How can an antibody hold a surface that mixes charge with small, uncharged side chains? On this AsnC/Lrp ligand binding domain-containing transcription regulator from Actinomycetes, helical R68, D69 and E70 lie between A65 and A73, near a loop and strand offering backbone hydrogen bonds.

Target sequence: MVDPAAVGLGFEVLVNVTMEREDSATIGEFETALAAVREVRHAERLFGDPDYLLRVVTADLAGYAVLRDEKLATLPGVQRMTSTIVMKRIVEDRPLPVGPVHGTVRARPRRRQP

Starting antibody Fv: VH: DVQLQESGPGLVKPSQSLSLTCSVTGYSITSDGLWNWIRQFPGNKLEWMGYITHLGRAYYNPSLKNRVSITRDTSKNQFFLKLNSVTAEDTARYYCTRRYAPDEYWGQGTLVTVSA VL: DIVMTQSQKFMSTSVGDRVSITCKASQNVDFSLAWYQQKPGQSPKLLIYSALLRATGVPDRFTGSGSGTDFTLTINNMKSEDLADYFCQQYFDRHRTFGAGTKLELK

A model of the two together, with the target as the first chain:
């Protein structure tokens, strides 16, 4: 996985999206259009508030301001967006805790075959 | 070089509709951005009226929702304002604008007077 | 609606002064705040976007500060060409709203 900072994309923003009260057609249009925005690294639809959580990477604050104004604000059905700058990542995608943990199926060690 | 220019009648009678055109050169209204109508009243108060997106969806100031519509003609690279049932309180200078940080483009504005 | 309040309608100033114009939002708008300058007979001109960033061609004597609800536009070393009306605008909500404006005048 390429470190975003190594390719000049070290500015990370968490974007909380609140939608207008919308029908399923507008939600579908939003999700389709959102999927085409390349700067969005992750996007999740949530129950409750906010309606969506996005993780966005750009070069700097000015780059994010342009992205927000040009690509995110234009998405169908968006009422408002709250932007939270990521200062530090404490834990990144680490391996799943397999074995006797809550709510998981026990994993067997792989055997090498001679 | 991006330019926006408003056009339309400068005098409209009460109860009629105000119709304005924004002609855009140097940039396609279908590429990106929010294409706005903003008006400025005597006394300098600014009011956002609505925008149409580069995808063609329009959104309006709730105080004007029942009277305002914004549409476009992509083949002419133009977008339009229609304001119904005007009164003297709609007398203002009307601007079309496009936000494009770190820039922003505004037309010169066109004065519309609503008078019997 | 998010109400933008510029409590100073007029400000008297002199060339060379440091001038601060304030804007208060009725609720949090993060950094989605713009400042505009308008001279007589002209369209508004964007000075500051994202509360902090200067638009293209804006001299560095103009600075924006603040976030959330309290915002300030500061003009260092005021010049005669800076005599104008100044408006703040929030674009946090789809329904953009403007302050009533602050007019800079010579003493």
């Amino acid at each position: 996985m390429v470190d975003p900072a190594a390719v000049g994309l070290g500015f990370e923003v968490l974007v909380n999206v609140t939608m207008e009260r919308e029908d399923s057609a507008t939600i579908g249009e939003f999700e389709t259009a959102l999927a085409a925005v390349r700067e969005v690294r992750h996007a999740e639809r949530l129950f409750g508030d906010p309606d969506y959580l996005l993780r966005v990477v750009t070069a700097d604050l000015a780059g994010y301001a342009v992205l927000r104004d040009e690509k995110l604000a234009t998405l169908p059905g968006v009422q408002r967006m709250t932007s939270t700058i990521v200062m530090k990542r404490i834990v990144e995608d680490r391996p799943l805790p397999v074995g006797p943990v809550h709510g998981t199926v026990r994993a067997r060690p792989r055997r090498r075959q001679p | 070089d991006v330019q926006l220019q408003e056009s339309g009648p400068g005098l409209v009678k009460p109860s009629q509709s105000l119709s304005l055109t924004c002609s855009v050169t140097g940039y396609s209204i279908t590429s990106d951005g929010l294409w706005n109508w903003i008006r400025q009243f005597p006394g300098n108060k600014l009011e956002w009226m609505g925008y149409i997106t580069h995808l063609g969806r329009a959104y309006y100031n709730p105080s004007l929702k029942n009277r305002v519509s914004i549409t476009r003609d992509t083949s002419k690279n133009q977008f339009f304002l229609k304001l119904n049932s005007v009164t003297a309180e709609d007398t203002a200078r009307y601007y079309c604008t496009r936000r494009y940080a770190p820039d922003e483009y505004w037309g010169q504005g066109t004065l519309v007077t609503v008078s019997a | 609606d998010i109400v933008m309040t510029q409590s100073q309608k007029f400000m008297s100033t002199s060339v060379g002064d440091r001038v601060s114009i304030t804007c208060k939002a009725s609720q949090n708008v993060d950094f989605s705040l713009a400042w505009y300058q308008q001279k007589p007979g002209q369209s508004p001109k964007l000075l500051i976007y994202s509360a902090l960033l200067r638009a293209t061609g804006v001299p560095d004597r103009f600075t924006g500060s603040g976030s959330g609800t309290d915002f300030t536009l500061t003009i260092n070393n005021m010049k005669s060409e800076d005599l104008a009306d100044y408006f703040c605008q929030q674009y946090f909500d789809r329904h953009r709203t403007f302050g009533a404006g602050t007019k800079l005048e010579l003493k």

All structures and binding effects here are computed and would need experimental confirmation. Antibody residues are marked VH or VL and numbered sequentially along each chain; unmarked residues are the target's. Each round alters the template, the best design so far.

## Round 1

Would VH Y100N + VL S32D + VL Y49V + VL S50V loosen the grip? Yes, a looser grip is predicted. No reliable pose emerges. The replaced tyrosines lay against E70 and A65, and the new aspartate may repel D69, but the causes cannot be separated.

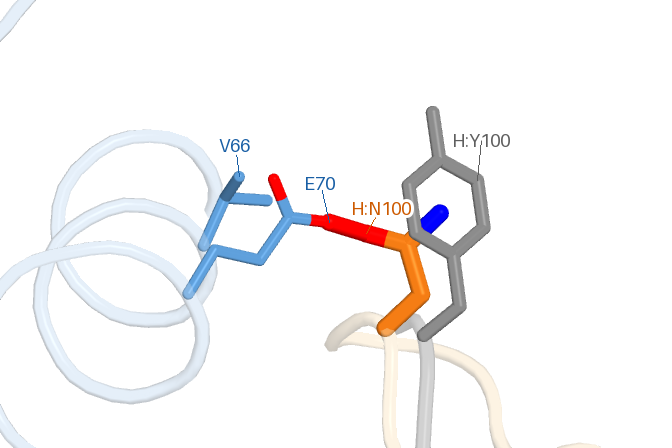
VH Y100N near V66 and E70, with the old side chain gray, the new orange and target residues blue. Throughout, dashed lines are the polar contacts of just the one model drawn; the text follows the consensus of the predictions, so the two can differ.

## Round 2

Is VH Y100G + VH A101S worth pursuing? Yes, it is predicted to bind better and becomes the template. In CDR-H3, glycine gives up most contact with E70, while serine hydrogen-bonds to D69, which loses its salt bridge with VH R99. Small residues may fit this acidic patch better.

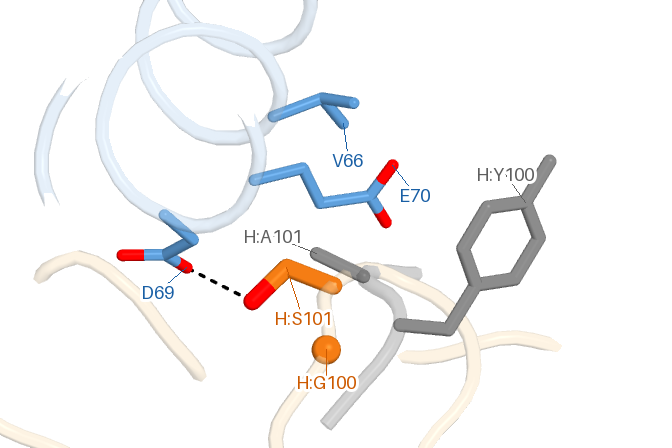
VH Y100G + VH A101S beside V66, D69 and E70.

## Round 3

Does VL Y49R + VL L53R improve on the template? No, it is a large predicted step backward. The old residues covered L61, A62 and A65, and the variant has no dependable pose. This nonpolar patch probably offers little to offset burying charge.

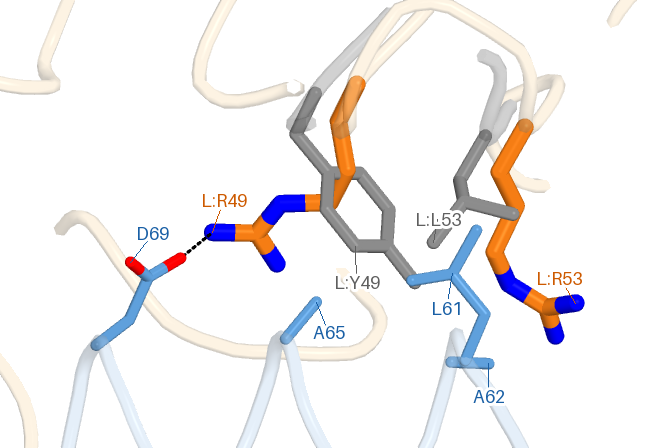
VL Y49R + VL L53R near L61, A62, A65 and D69.

## Round 4

Does VL L53Y + VL R94H reduce affinity? No, predicted affinity barely moves, and the template stays. As the pose shifts, tyrosine keeps A62 but leaves L61. Histidine preserves the hydrogen bond to V78's backbone but not the E20 salt bridge, which VH R57 takes over, perhaps compensating.

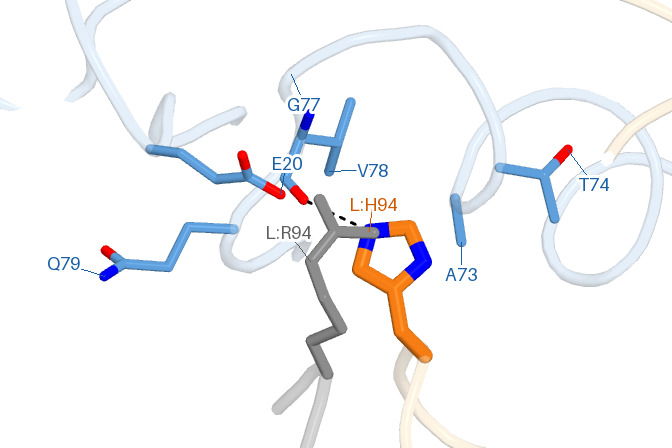
VL R94H near E20, V78 and Q79.

## Round 5

Is complex formation favoured by VH Y59R + VL S50R? It is strongly disfavoured in the model, with no trustworthy pose. VH Y59 touched E20 and hydrogen-bonded to G77's backbone, while VL S50 grazed A65. Either site may accommodate a long, charged side chain poorly.

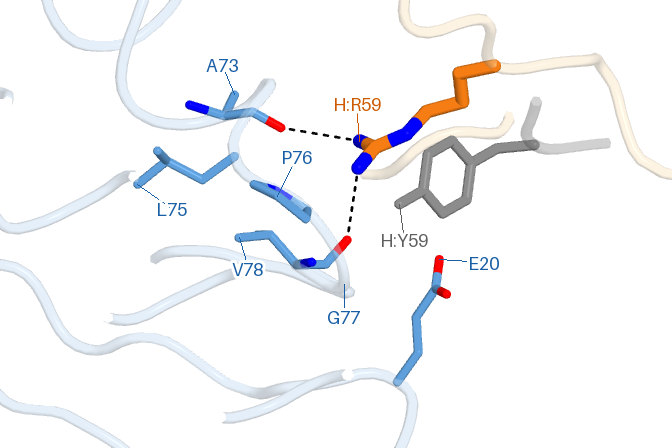
VH Y59R near E20, P76 and G77.

## Round 6

Would VH R99N + VL R94L lose grip? Yes, the modelled grip loosens. VH R99 only brushed D69, so the likelier cost lies in CDR-L3. Leucine rests against E20 and Q79, but its hydrocarbon side chain supplies neither the salt bridge nor the hydrogen bond to V78.

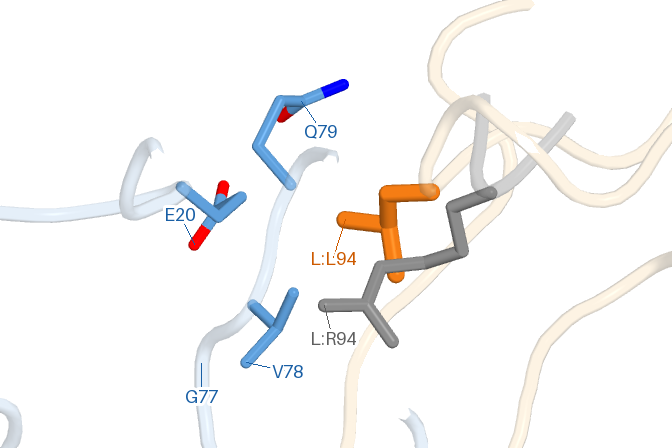
VL R94L beside E20, V78 and Q79.

## Round 7

Is VH S101A + VL D93I worth pursuing? Not for binding, which is predicted to stay level. Alanine drops the D69 hydrogen bond but reaches E70 through its backbone, and isoleucine only skims Q79. The serine hydroxyl therefore seems dispensable here.

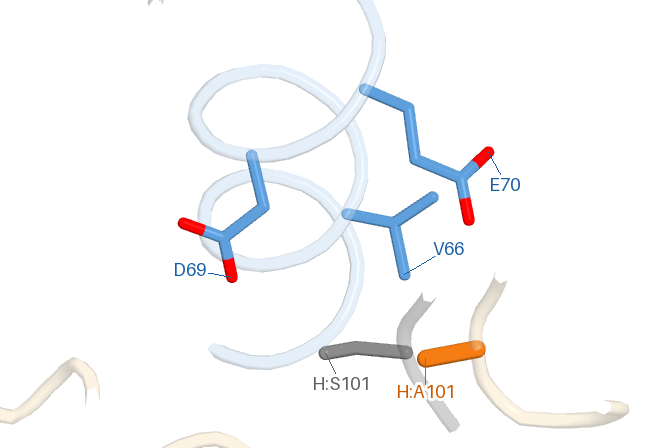
VH S101A beside V66, D69 and E70.

## Round 8

Is VL R96F an improvement? No, it is computed to be on par. Neither side chain at this CDR-L3 position steadily touches the target, and a new hydrogen bond from VL D93 to Q79 brings no evident benefit.

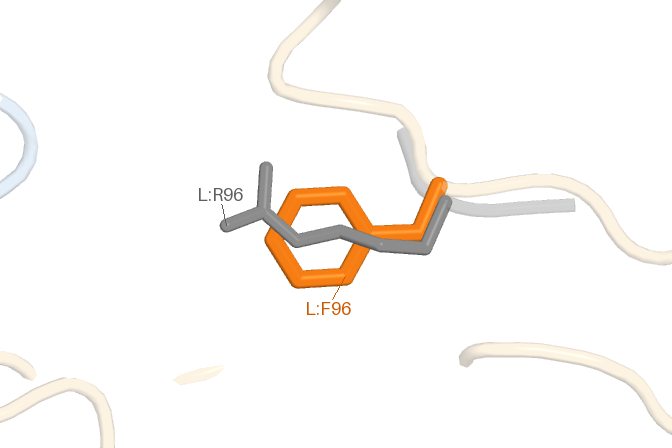
VL R96F, with no target residue close enough to draw.

## Round 9

Does VH R98L + VH R99Q + VH S101T + VL F92D reduce affinity? Yes, predicted affinity falls. Leucine forfeits the E70 salt bridge, and aspartate abandons the phenylalanine's contact with R80 and T82. The antibody adopts another pose, with glutamine at R38, threonine at V40 and aspartate at K71, apparently a poorer arrangement.

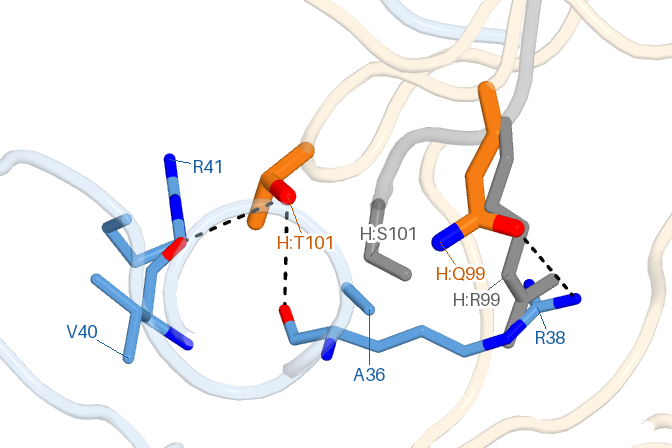
VH R99Q + VH S101T near R38, V40 and R41, with the old binder laid onto the new pose.

## Round 10

Is complex formation favoured by VL D30E + VL D93V? Yes, the model favours it, making this the template. In a shifted pose, the longer CDR-L1 glutamate keeps the S83 backbone bond, touches T82 and forms a salt bridge with R68. Valine hardly meets Q79, while VL F92 gains R68 and M81. Extra reach may help, though neither swap is tested alone.

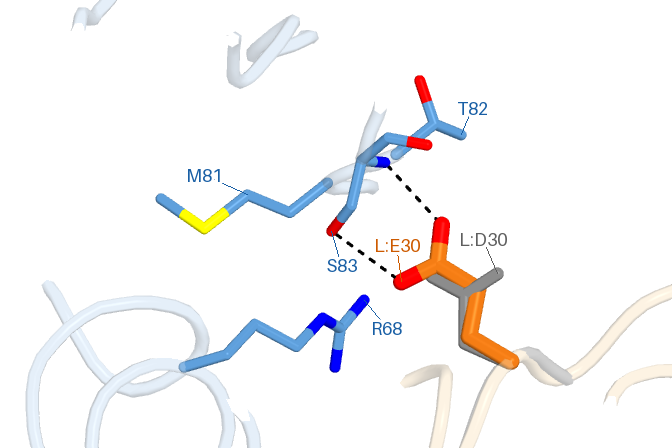
VL D30E near R68, T82 and S83, with the old binder laid onto the new pose.

## Round 11

Would VL S50A + VL R94Y lose grip? Yes, the predicted grip is far looser. Alanine keeps only faint contact with A65, and tyrosine loses the V78 bond without finding a steady partner. The pose shifts, bringing VH D32 near like-charged E70. Histidine kept the V78 bond while leucine and tyrosine did not, suggesting that it matters.

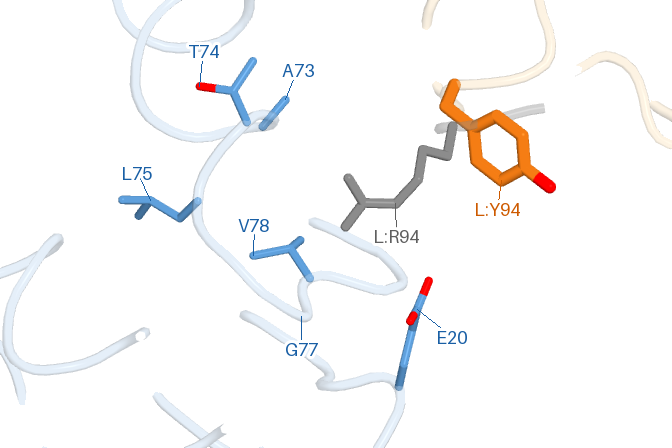
VL R94Y near E20, G77 and V78.

## Round 12

Is VH R57Y + VH E104T + VL S32N + VL L53F worth pursuing? Yes, better binding is predicted, and it becomes the template. In CDR-H2, tyrosine trades the E29 salt bridge for packing against E29 and P76. In CDR-L2, phenylalanine spreads from A62 onto L61 and A65. Asparagine keeps the R68 hydrogen bond but not the one to D69, and threonine makes no steady contact. Broader aromatic coverage plausibly helps, but the swaps share the credit.

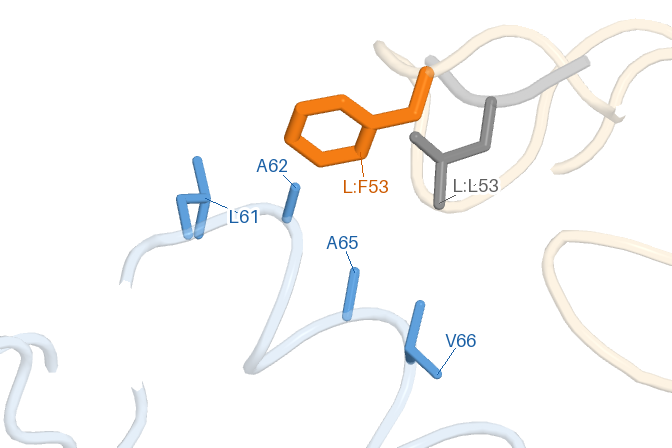
VL L53F beside L61, A62, A65 and V66.

## Round 13

Does VH H54F improve on the template? No, the prediction is about even. Both rings sit against T74, suggesting that this CDR-H2 contact does not need histidine's polar atoms.

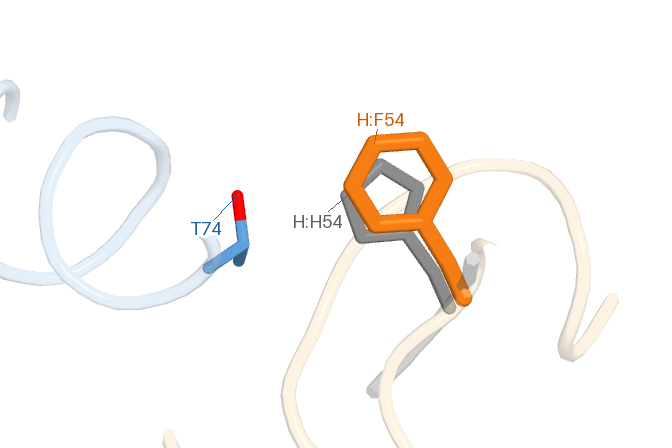
VH H54F beside T74.

## Round 14

Does VL H95P reduce affinity? No, it raises predicted affinity and is carried forward. Neither residue steadily contacts the target, but nearby VL V93 now leans on R80. Proline restricts the backbone and may hold CDR-L3 in a useful shape, which contacts alone cannot establish.

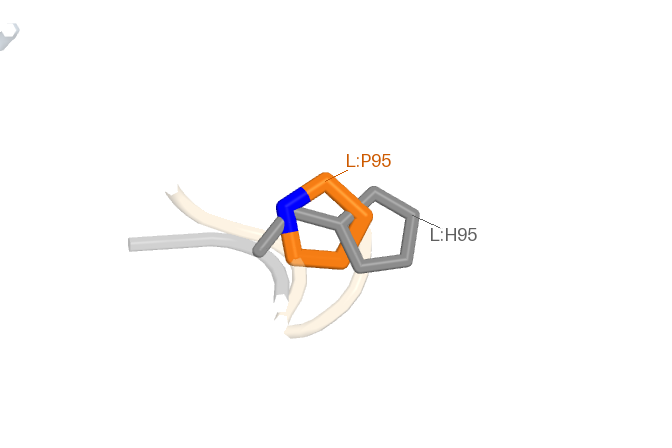
VL H95P, with no target residue close enough to draw.

## Round 15

Is complex formation favoured by VH L34S + VH H54Y + VH G100H + VL V93I? No, it is disfavoured in the model. Serine and tyrosine barely reach T74, where their predecessors packed, and serine also leaves A73. Histidine hydrogen-bonds to E70 and isoleucine keeps R80, but VL F53 slips off A65. Lost nonpolar contact may outweigh the polar gains.

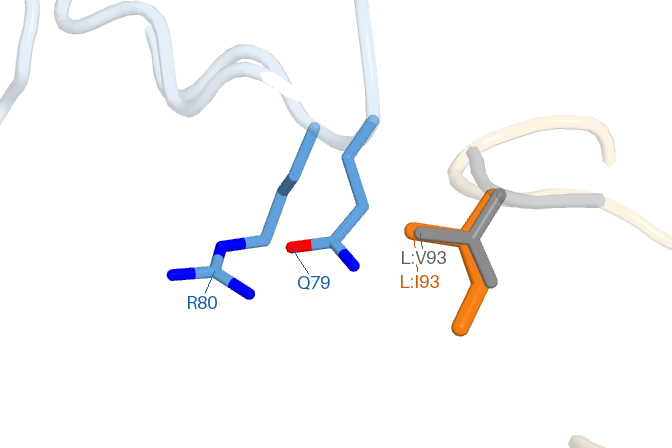
VL V93I beside Q79 and R80.

## Round 16

Would VH Y57W lose grip? No, the predicted grip is much the same, so the template stays. Tryptophan retains E29 and P76, adds T26 and hydrogen-bonds to E29. The contacts do not explain why this earns nothing.

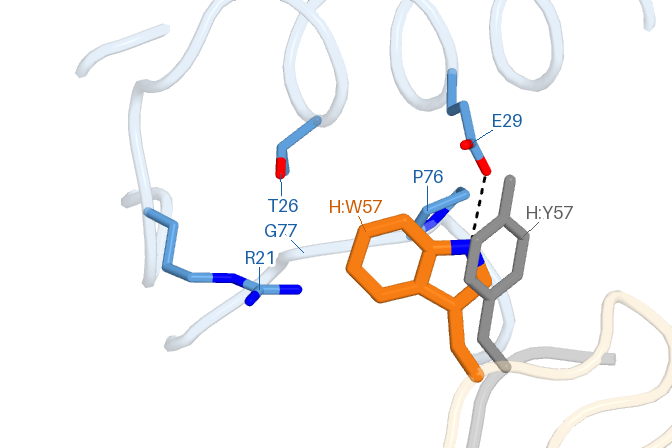
VH Y57W near T26, E29 and P76.

## What the target wants

The best design comes from round 14 and is predicted to bind far better than the start, with a confidently modelled interface. It carries VH R57Y + Y100G + A101S + E104T and VL D30E + S32N + L53F + D93V + H95P.

Final sequence: VH: DVQLQESGPGLVKPSQSLSLTCSVTGYSITSDGLWNWIRQFPGNKLEWMGYITHLGYAYYNPSLKNRVSITRDTSKNQFFLKLNSVTAEDTARYYCTRRGSPDTYWGQGTLVTVSA VL: DIVMTQSQKFMSTSVGDRVSITCKASQNVEFNLAWYQQKPGQSPKLLIYSALFRATGVPDRFTGSGSGTDFTLTINNMKSEDLADYFCQQYFVRPRTFGAGTKLELK

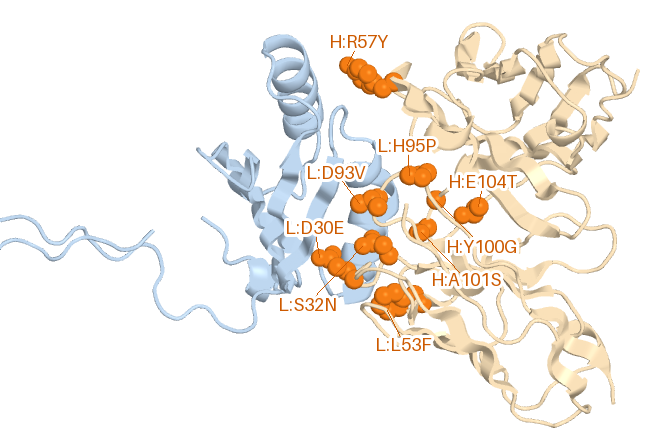
The final complex, target pale blue and binder pale orange, with side chains that differ from the start as orange spheres.

The predictions favour aromatic or nonpolar cover at several spots: VL Y49 and VL F53 over the L61 to V66 patch, VH L34 and a ring at VH 54 on T74, an aromatic at VH 57 on P76, and VL F92 and VL V93 along the strand at R80.

The charged helix suits polar partners, with VH R98 at E70, VL N32 at R68, and VL Y91 and VH S101 at D69. Small residues are favoured at VH 100 and 101. The target's backbone takes hydrogen bonds from VH Y59 at G77, VL E30 at S83, and arginine or histidine at VL 94 to V78, with proline favoured next door at VL 95.

The models argue against arginines facing the nonpolar patch, losing the V78 bond, and thinning the cover on A73 and T74. These warnings come from combined swaps, so each remains an inference.